# Fitting a nanobody to a DUF1033 family protein

A tryptophan, the second of an adjacent pair, sits in a helix of a DUF1033 family protein from Bacilli. Around it lies the site studied here, a mixture of aromatic, acidic and basic side chains facing a nanobody (VHH) binder.

Target sequence: MYEVIYMKADFEPWWMFEGWEEEVLSRQTFFDECHAMNFLEETLSNLRVKYKNESVKKNCFFAFWSENEKLSCEACSDDLQIYHGIILLFEGRPYSKWK

Starting nanobody: QVQLQESGGGLVQTGGSLRLSCKASGRTFSELIMAWSRQAPGKQREFVASIDEDGDSTYYSGSVKGRFTVSRDNAKETVYLQMNDLKPEDSAVYYCAAIDSSATTIRRNDFEYWGRGTQVTVSS

Modelled complex:
């Protein structure tokens, strides 16, 4: 079972800090890899239009951000960067594709 | 088994700088996610910063972001914490921490391996 996770947090999705599941905004589930990859590619294409900054890790974690989208807090010494995160999961774990 | 040894702590005036180092041994350093935490007297241990196994990504707690920089040198098996614009609130024992990069969840307050700590004292 494949899942495409969309989350928003002050950390890139690949950190997977404890409690990261509470930052999830949407989850789309697929039984078929081709459908999952098509949805992933469409999702990434849309985000690349909106955000000029992107980072990719292990081909299954994607972070998008704009420098202007930050969270301020009184106890912080600097503003917190907000990341739009995409995670591709297979069987509940980060997807691994290898050749 | 990973062994971590911190160094570089000391006494510094408010607004000053210190650089902490942490030497790792016992496992392949390039497979470790490294972090710094700190604990002030009477308080719980607090996450400070982390750096991934390649050094490409870093994360900072809000209280130190913009003032502290974490870095690593994999050839020297060492992680660093550059602390600038120090405040009395930064006074604590600073701990180096590590977790295997294969971990699927990172508990910021409960890493797998810990050093003994180094004292940082910031005077007003």
């Amino acid at each position: 079972m494949y899942e495409v996770i969309y989350m928003k947090a002050d950390f890139e999705p690949w950190w997977m800090f404890e409690g990261w599941e509470e930052e999830v905004l949407s989850r789309q589930t697929f039984f078929d890899e081709c459908h999952a990859m098509n949805f992933l590619e469409e999702t990434l294409s849309n985000l690349r239009v909106k955000y000029k900054n992107e980072s990719v890790k292990k081909n299954c974690f994607f972070a998008f951000w704009s420098e202007n989208e930050k969270l301020s807090c009184e106890a912080c010494s600097d503003d917190l960067q907000i990341y739009h995160g995409i995670i591709l999961l297979f069987e509940g774990r980060p997807y691994s594709k290898w050749k | 088994q990973v062994q971590l040894q911190e160094s570089g702590g000391g006494l510094v005036q408010t607004g000053g700088s210190l650089r902490l180092s942490c030497k790792a041994s016992g496992r392949t350093f390039s497979e470790l996610i490294m972090a710094w935490s700190r604990q002030a007297p009477g308080k719980q241990r607090e996450f400070v910063a982390s750096i991934d196994e390649d050094g490409d990504s870093t994360y900072y707690s809000g209280s130190v972001k913009g003032r502290f920089t974490v870095s690593r040198d994999n050839a020297k098996e060492t992680v660093y914490l550059q602390m600038n614009d120090l405040k009395p609130e930064d006074s604590a024992v600073y701990y180096c921490a590590a977790i295997d990069s294969s971990a699927t969840t990172i508990r910021r307050n409960d890493f797998e391996y810990w050093g003994r700590g180094t004292q940082v004292t910031v005077s007003s």

All structures and substitution effects are computed, not measured. Numbering runs sequentially along each chain rather than following an antibody scheme. Each variant is compared with its parent, the best design so far, and every substitution is in the binder.

## 1. T58S

Placed in the starting design, T58S leaves predicted binding about where it was. Thr58 in CDR2 only grazes target Glu12 and Trp15, and serine still grazes Trp15, so the missing methyl group seems to contribute little. The substitution is not kept.

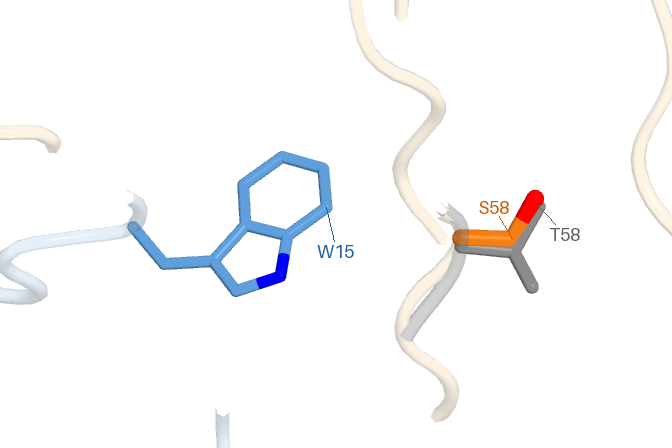
T58S near target Trp15, with the old side chain gray, the new one orange and target residues blue. Each close-up shows one of several predicted models, with close polar atoms joined by dashes; the discussion ignores those that don't recur across predictions.

## 2. S101E+T105R

This CDR3 pair makes the nanobody a worse predicted binder. Glu101 turns a faint contact with target Lys58 into a salt bridge and a backbone hydrogen bond. Arg105 pairs with target Glu21 but gives up threonine's packing against target Glu18. That loss may outweigh the new charge pairs, though the effects cannot be separated. The parent stays.

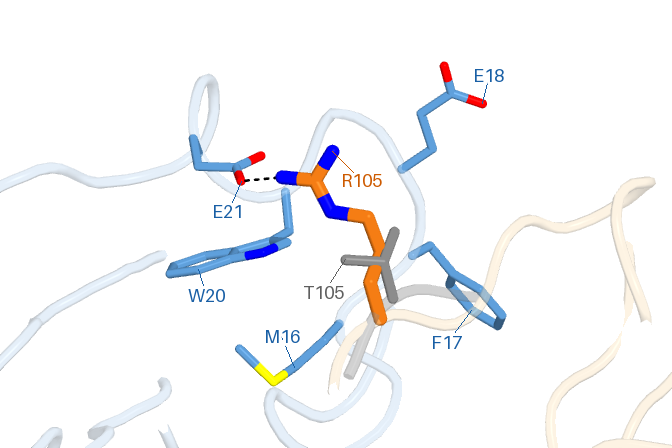
T105R beside target Glu18, Trp20 and Glu21.

## 3. R108V

Following R108V, modelled binding is greatly reduced. Arg108 in CDR3 lies against target Phe17, whereas valine makes no lasting contact, and binder Thr105 also loses its packing with target Glu18. Arginine's long chain and flat tip can cover an aromatic ring that valine is probably too short to reach. Arg108 is retained.

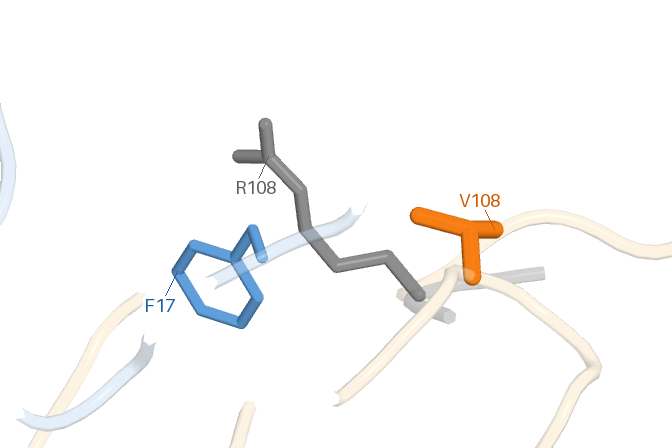
R108V beside target Phe17.

## 4. D54G

Here D54G raises predicted binding. Asp54 in CDR2 merely brushes target Lys57, and glycine has no steady contact, but neighboring binder Glu53 gains a salt bridge to that lysine. Extra backbone freedom, or removal of a competing negative charge, may let the glutamate settle there. This variant becomes the parent.

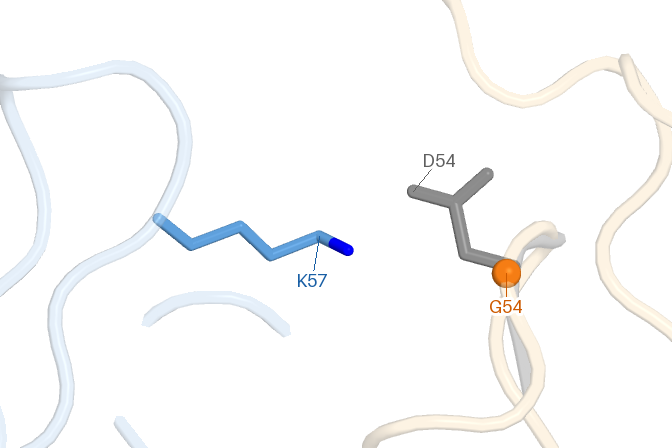
D54G near target Lys57.

## 5. D52Q+I106H

Introduced into the parent, D52Q+I106H shifts predicted binding sharply for the worse. In CDR2, Gln52 rests against target Trp14, Trp15 and Lys57 but lacks aspartate's salt bridge to the lysine, which binder Asp56 takes up. In CDR3, Ile106 nestles against target Trp15 and Phe17 while its backbone hydrogen-bonds to that of Met16 and Glu18. The more polar histidine only skims this stretch. Either loss could matter, and both substitutions are discarded.

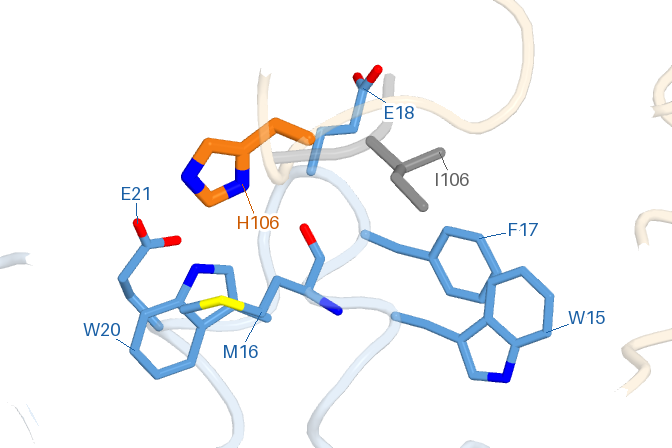
I106H among target Trp15, Met16, Phe17 and Glu18.

## 6. T104Y

T104Y is predicted to make the nanobody bind worse. Thr104 in CDR3 lightly touches target Met16 and Pro94, while tyrosine lies against target Arg93 and Pro94 and hydrogen-bonds to Arg93. These added contacts do not explain the decline. The parent is unchanged.

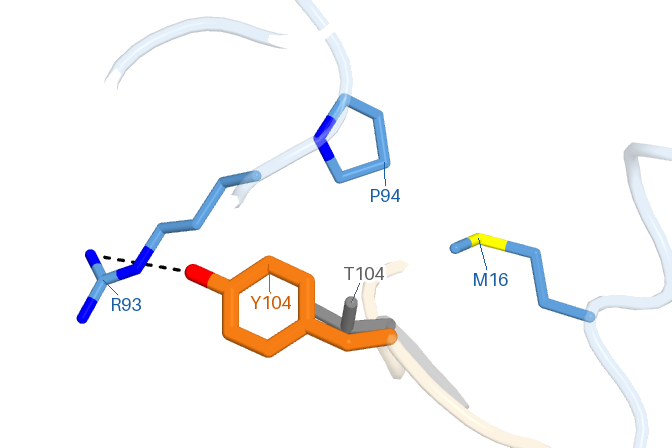
T104Y near target Met16, Arg93 and Pro94.

## 7. T104Y+T105P

After T104Y+T105P, computed binding is enhanced. In place of threonine's light contacts, Tyr104 now fits against target Met16, Phe61 and Pro94 and hydrogen-bonds to target Lys58, a setting suited to a nonpolar ring with a polar tip. Pro105 preserves the packing with target Glu18.

Only proline distinguishes this variant from the previous one, so it helps when Tyr104 is present. Its restricted backbone plausibly steers the tyrosine onto the hydrophobic patch. Both substitutions are carried forward.

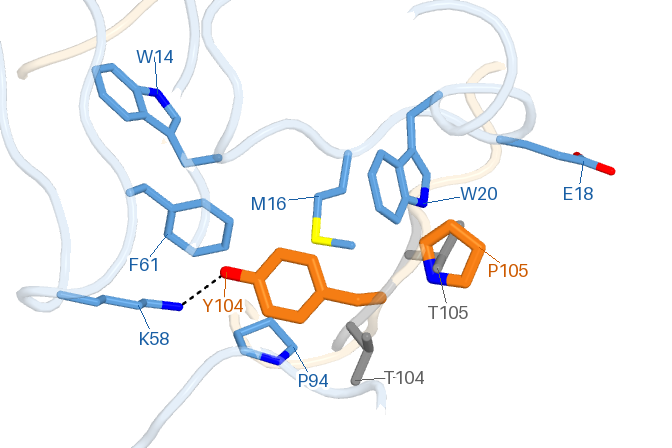
T104Y+T105P with target Met16, Glu18, Lys58, Phe61 and Pro94.

## 8. S57I

In this parent, S57I lowers predicted binding steeply. Ser57 in CDR2 sits against target Trp14 and hydrogen-bonds to it. Isoleucine is bulkier and has no hydroxyl, so it may fit poorly, but the modelled complex is too uncertain to assign new contacts. Serine stays.

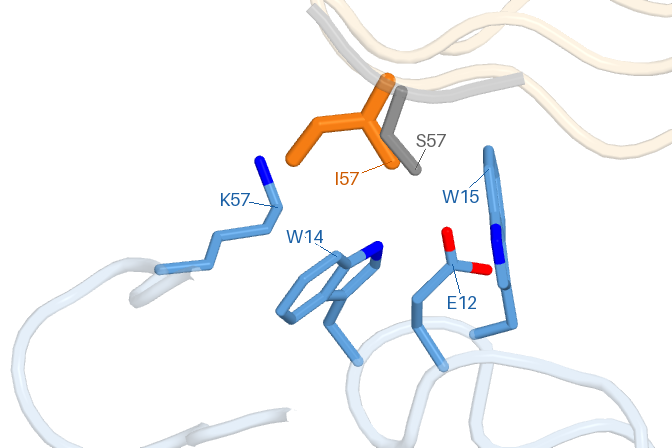
S57I near target Glu12, Trp14, Trp15 and Lys57.

## 9. T58I+Y104I

Adding T58I+Y104I to the parent brings a large unfavorable shift in expected binding. Ile58 loses threonine's faint contacts. Ile104 meets target Trp14, Lys58 and Phe61, but lacks tyrosine's hydrogen bond and its packing with target Met16 and Pro94.

The wider interface rearranges too: binder Ile33 gains packing against target Trp15 while binder Tyr59 loses it, and framework Gly62 loses its backbone bond to target Ser77. This suggests a shifted pose, and neither substitution is kept.

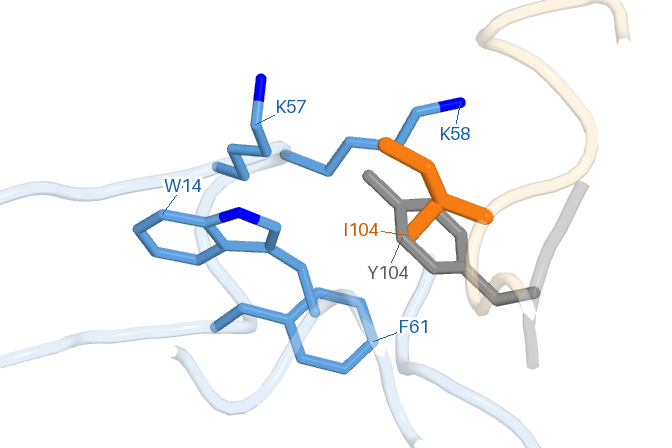
Y104I with target Trp14, Lys57, Lys58 and Phe61, the old binder superimposed on the new pose.

## 10. S57G+Y59F

These CDR2 substitutions make the nanobody bind far worse in the prediction. Gly57 gives up serine's hold on target Trp14. Phe59 keeps tyrosine's contacts with target Phe11, Trp15 and Phe17, but neither touches nor hydrogen-bonds to target Asp10. Each substitution removes a hydroxyl, suggesting that aromatic packing alone is insufficient here, although their shares of the loss are unknown. The parent stands.

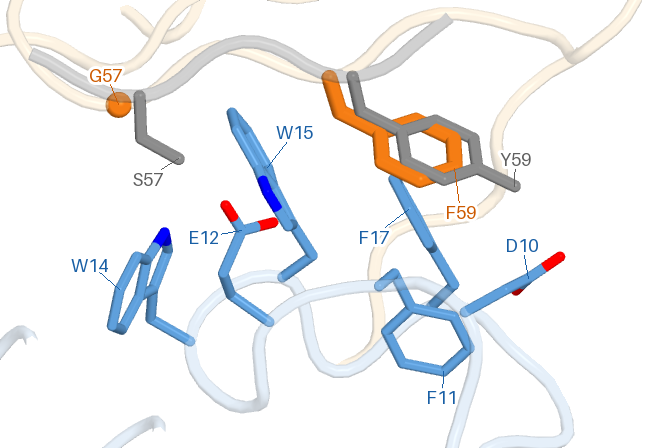
S57G+Y59F with target Asp10, Phe11, Trp14, Trp15 and Phe17.

## 11. I33T+P105S

Following I33T+P105S, predicted binding is much reduced. Position 33 in CDR1 grazes target Trp15 with either side chain. Ser105 loses proline's packing with target Glu18, and its neighbors slip: Tyr104 loses its hydrogen bond to target Lys58, and Ile106 its packing with target Trp15. This fits the idea that proline organizes CDR3, though I33T may contribute. The pair is dropped.

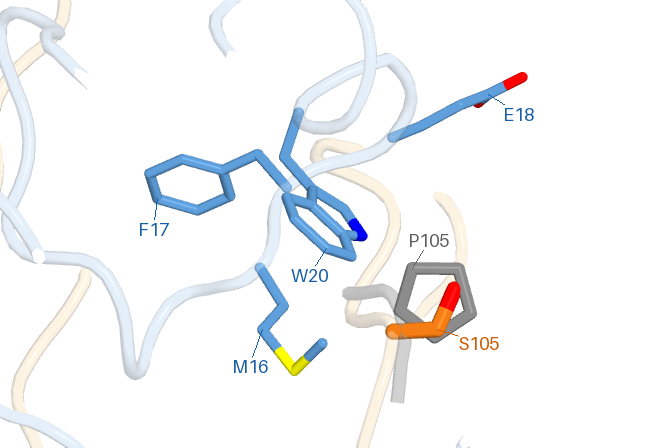
P105S beside target Met16, Phe17, Glu18 and Trp20.

## 12. S101E+A103V

Here S101E+A103V raises modelled binding. Glu101 keeps the backbone hydrogen bond that Ser101 makes to target Lys58 in this parent and adds a salt bridge. Position 103 has no persistent target contact as alanine or valine. The charge pair is the visible explanation, but it also appeared in the unfavorable variant 2, and valine could act through loop shape. Both substitutions enter the parent.

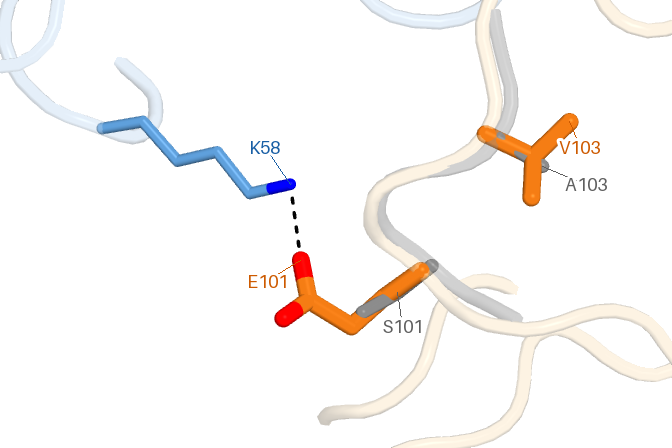
S101E+A103V near target Lys58.

## 13. Y104F+P105N

Placed in the new parent, Y104F+P105N shifts predicted binding unfavorably. Phe104 still lies against target Met16 and Pro94, but loses the packing with Phe61 and the hydrogen bond to Lys58. Asn105 trades contact with target Glu18 for a hydrogen bond to target Trp20, which apparently cannot offset the missing hydroxyl and proline ring. The parent is retained.

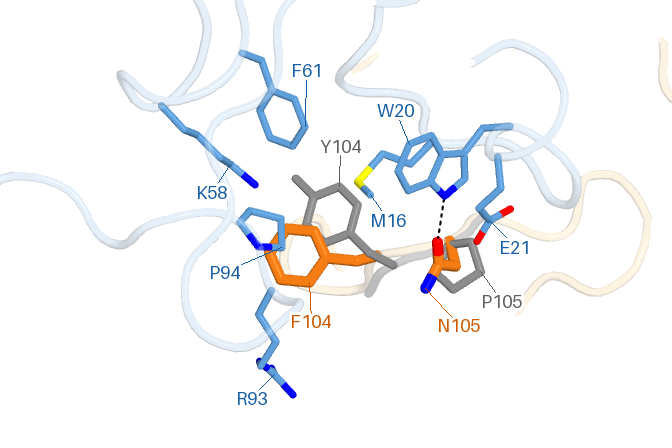
Y104F+P105N with target Met16, Trp20, Lys58, Phe61 and Pro94.

## 14. E101A+Y104Q

E101A+Y104Q makes the nanobody a weaker predicted binder. Ala101 scarcely reaches target Lys58, losing the salt bridge and backbone hydrogen bond. Of tyrosine's target partners, Gln104 keeps only Met16. The decline probably reflects some combination of a looser grip on the lysine and less hydrophobic coverage. Neither substitution is adopted.

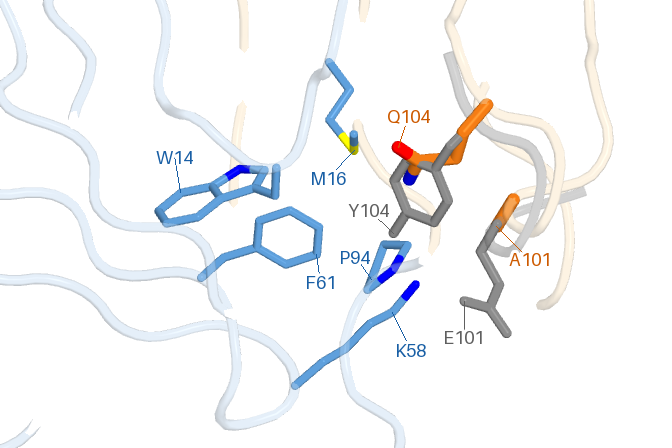
E101A+Y104Q with target Met16, Lys58, Phe61 and Pro94.

## 15. E101D+I106A

After E101D+I106A, computed binding is strongly reduced. Asp101 retains the salt bridge to target Lys58 but not the backbone hydrogen bond. Ala106 loses isoleucine's contacts along target Trp15 to Glu18, including the backbone pairing. As in variant 5, isoleucine's packing seems needed to hold that backbone in place, although neither variant isolates its effect. The parent stays.

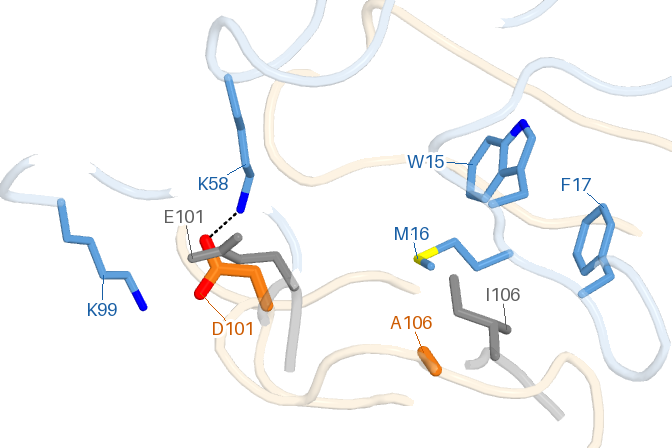
E101D+I106A with target Trp15, Met16, Phe17 and Lys58.

## 16. Y59V+E101R

Here Y59V+E101R lowers predicted binding greatly. Val59 still touches target Trp15 and Phe17 but loses tyrosine's reach to Asp10 and Phe11. Arg101 keeps the backbone hydrogen bond to target Lys58 while replacing the salt bridge with a like charge. Both changes plausibly cost binding, and neither is kept.

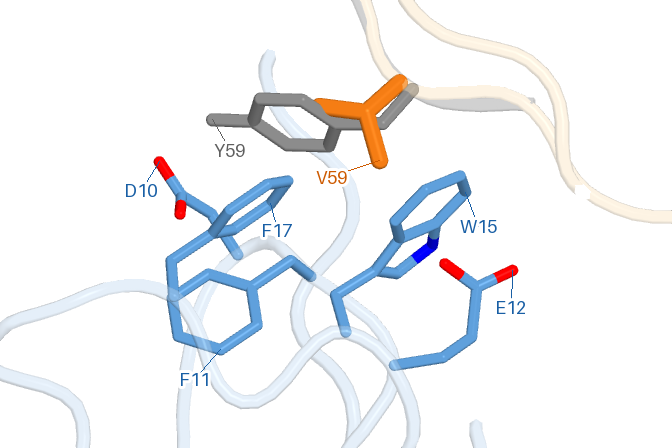
Y59V with target Asp10, Phe11, Trp15 and Phe17.

## The resulting design

The best design is variant 12, which carries D54G+S101E+A103V+T104Y+T105P. It is predicted to bind far better than the starting nanobody, with a confidently modelled interface.

Final sequence: QVQLQESGGGLVQTGGSLRLSCKASGRTFSELIMAWSRQAPGKQREFVASIDEGGDSTYYSGSVKGRFTVSRDNAKETVYLQMNDLKPEDSAVYYCAAIDESVYPIRRNDFEYWGRGTQVTVSS

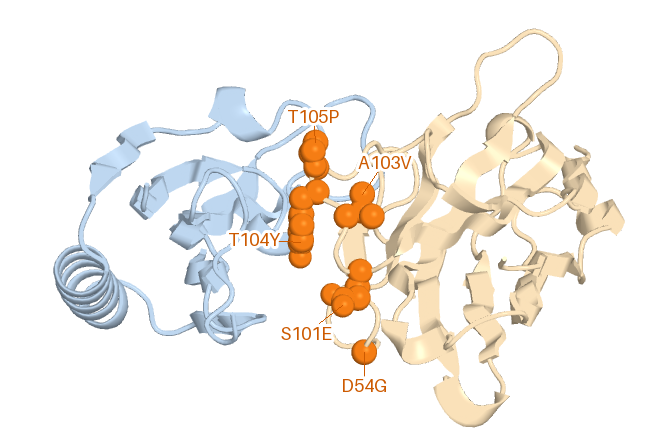
The whole final complex, with the target pale blue, the binder pale orange and side chains that differ from the start as orange spheres.

## What this target wants from a binder

The predictions favor covering target Trp15 and Phe17 with an aromatic Tyr59 and a branched, hydrophobic Ile106, with the long Arg108 also resting on Phe17. They favor hydroxyls at the edge of this patch, where binder Tyr59 hydrogen-bonds to target Asp10 and the small Ser57 to target Trp14. Binder Tyr104 suits target Met16, Phe61 and Pro94 when Pro105 accompanies it.

Around this core, the favored design matches charges: binder Asp52 and Glu53 meet target Lys57, with glycine preferred to aspartate at 54, binder Glu101 meets target Lys58, and binder Arg107 meets target Glu18. Framework residues 62, 63, 65 and 67 contact the target's Ser77 to Asp79 loop, though these positions, like 53 and 107, were never varied.

The predictions argue against isoleucine at 57, valine at 108 and tyrosine at 104 without its proline. Paired substitutions also caution against shrinking 59 or 106, making 106 polar, and removing or reversing the charge at 101. A new hydrogen bond or salt bridge does not by itself ensure better predicted binding, so each must be weighed against what the neighboring residues lose.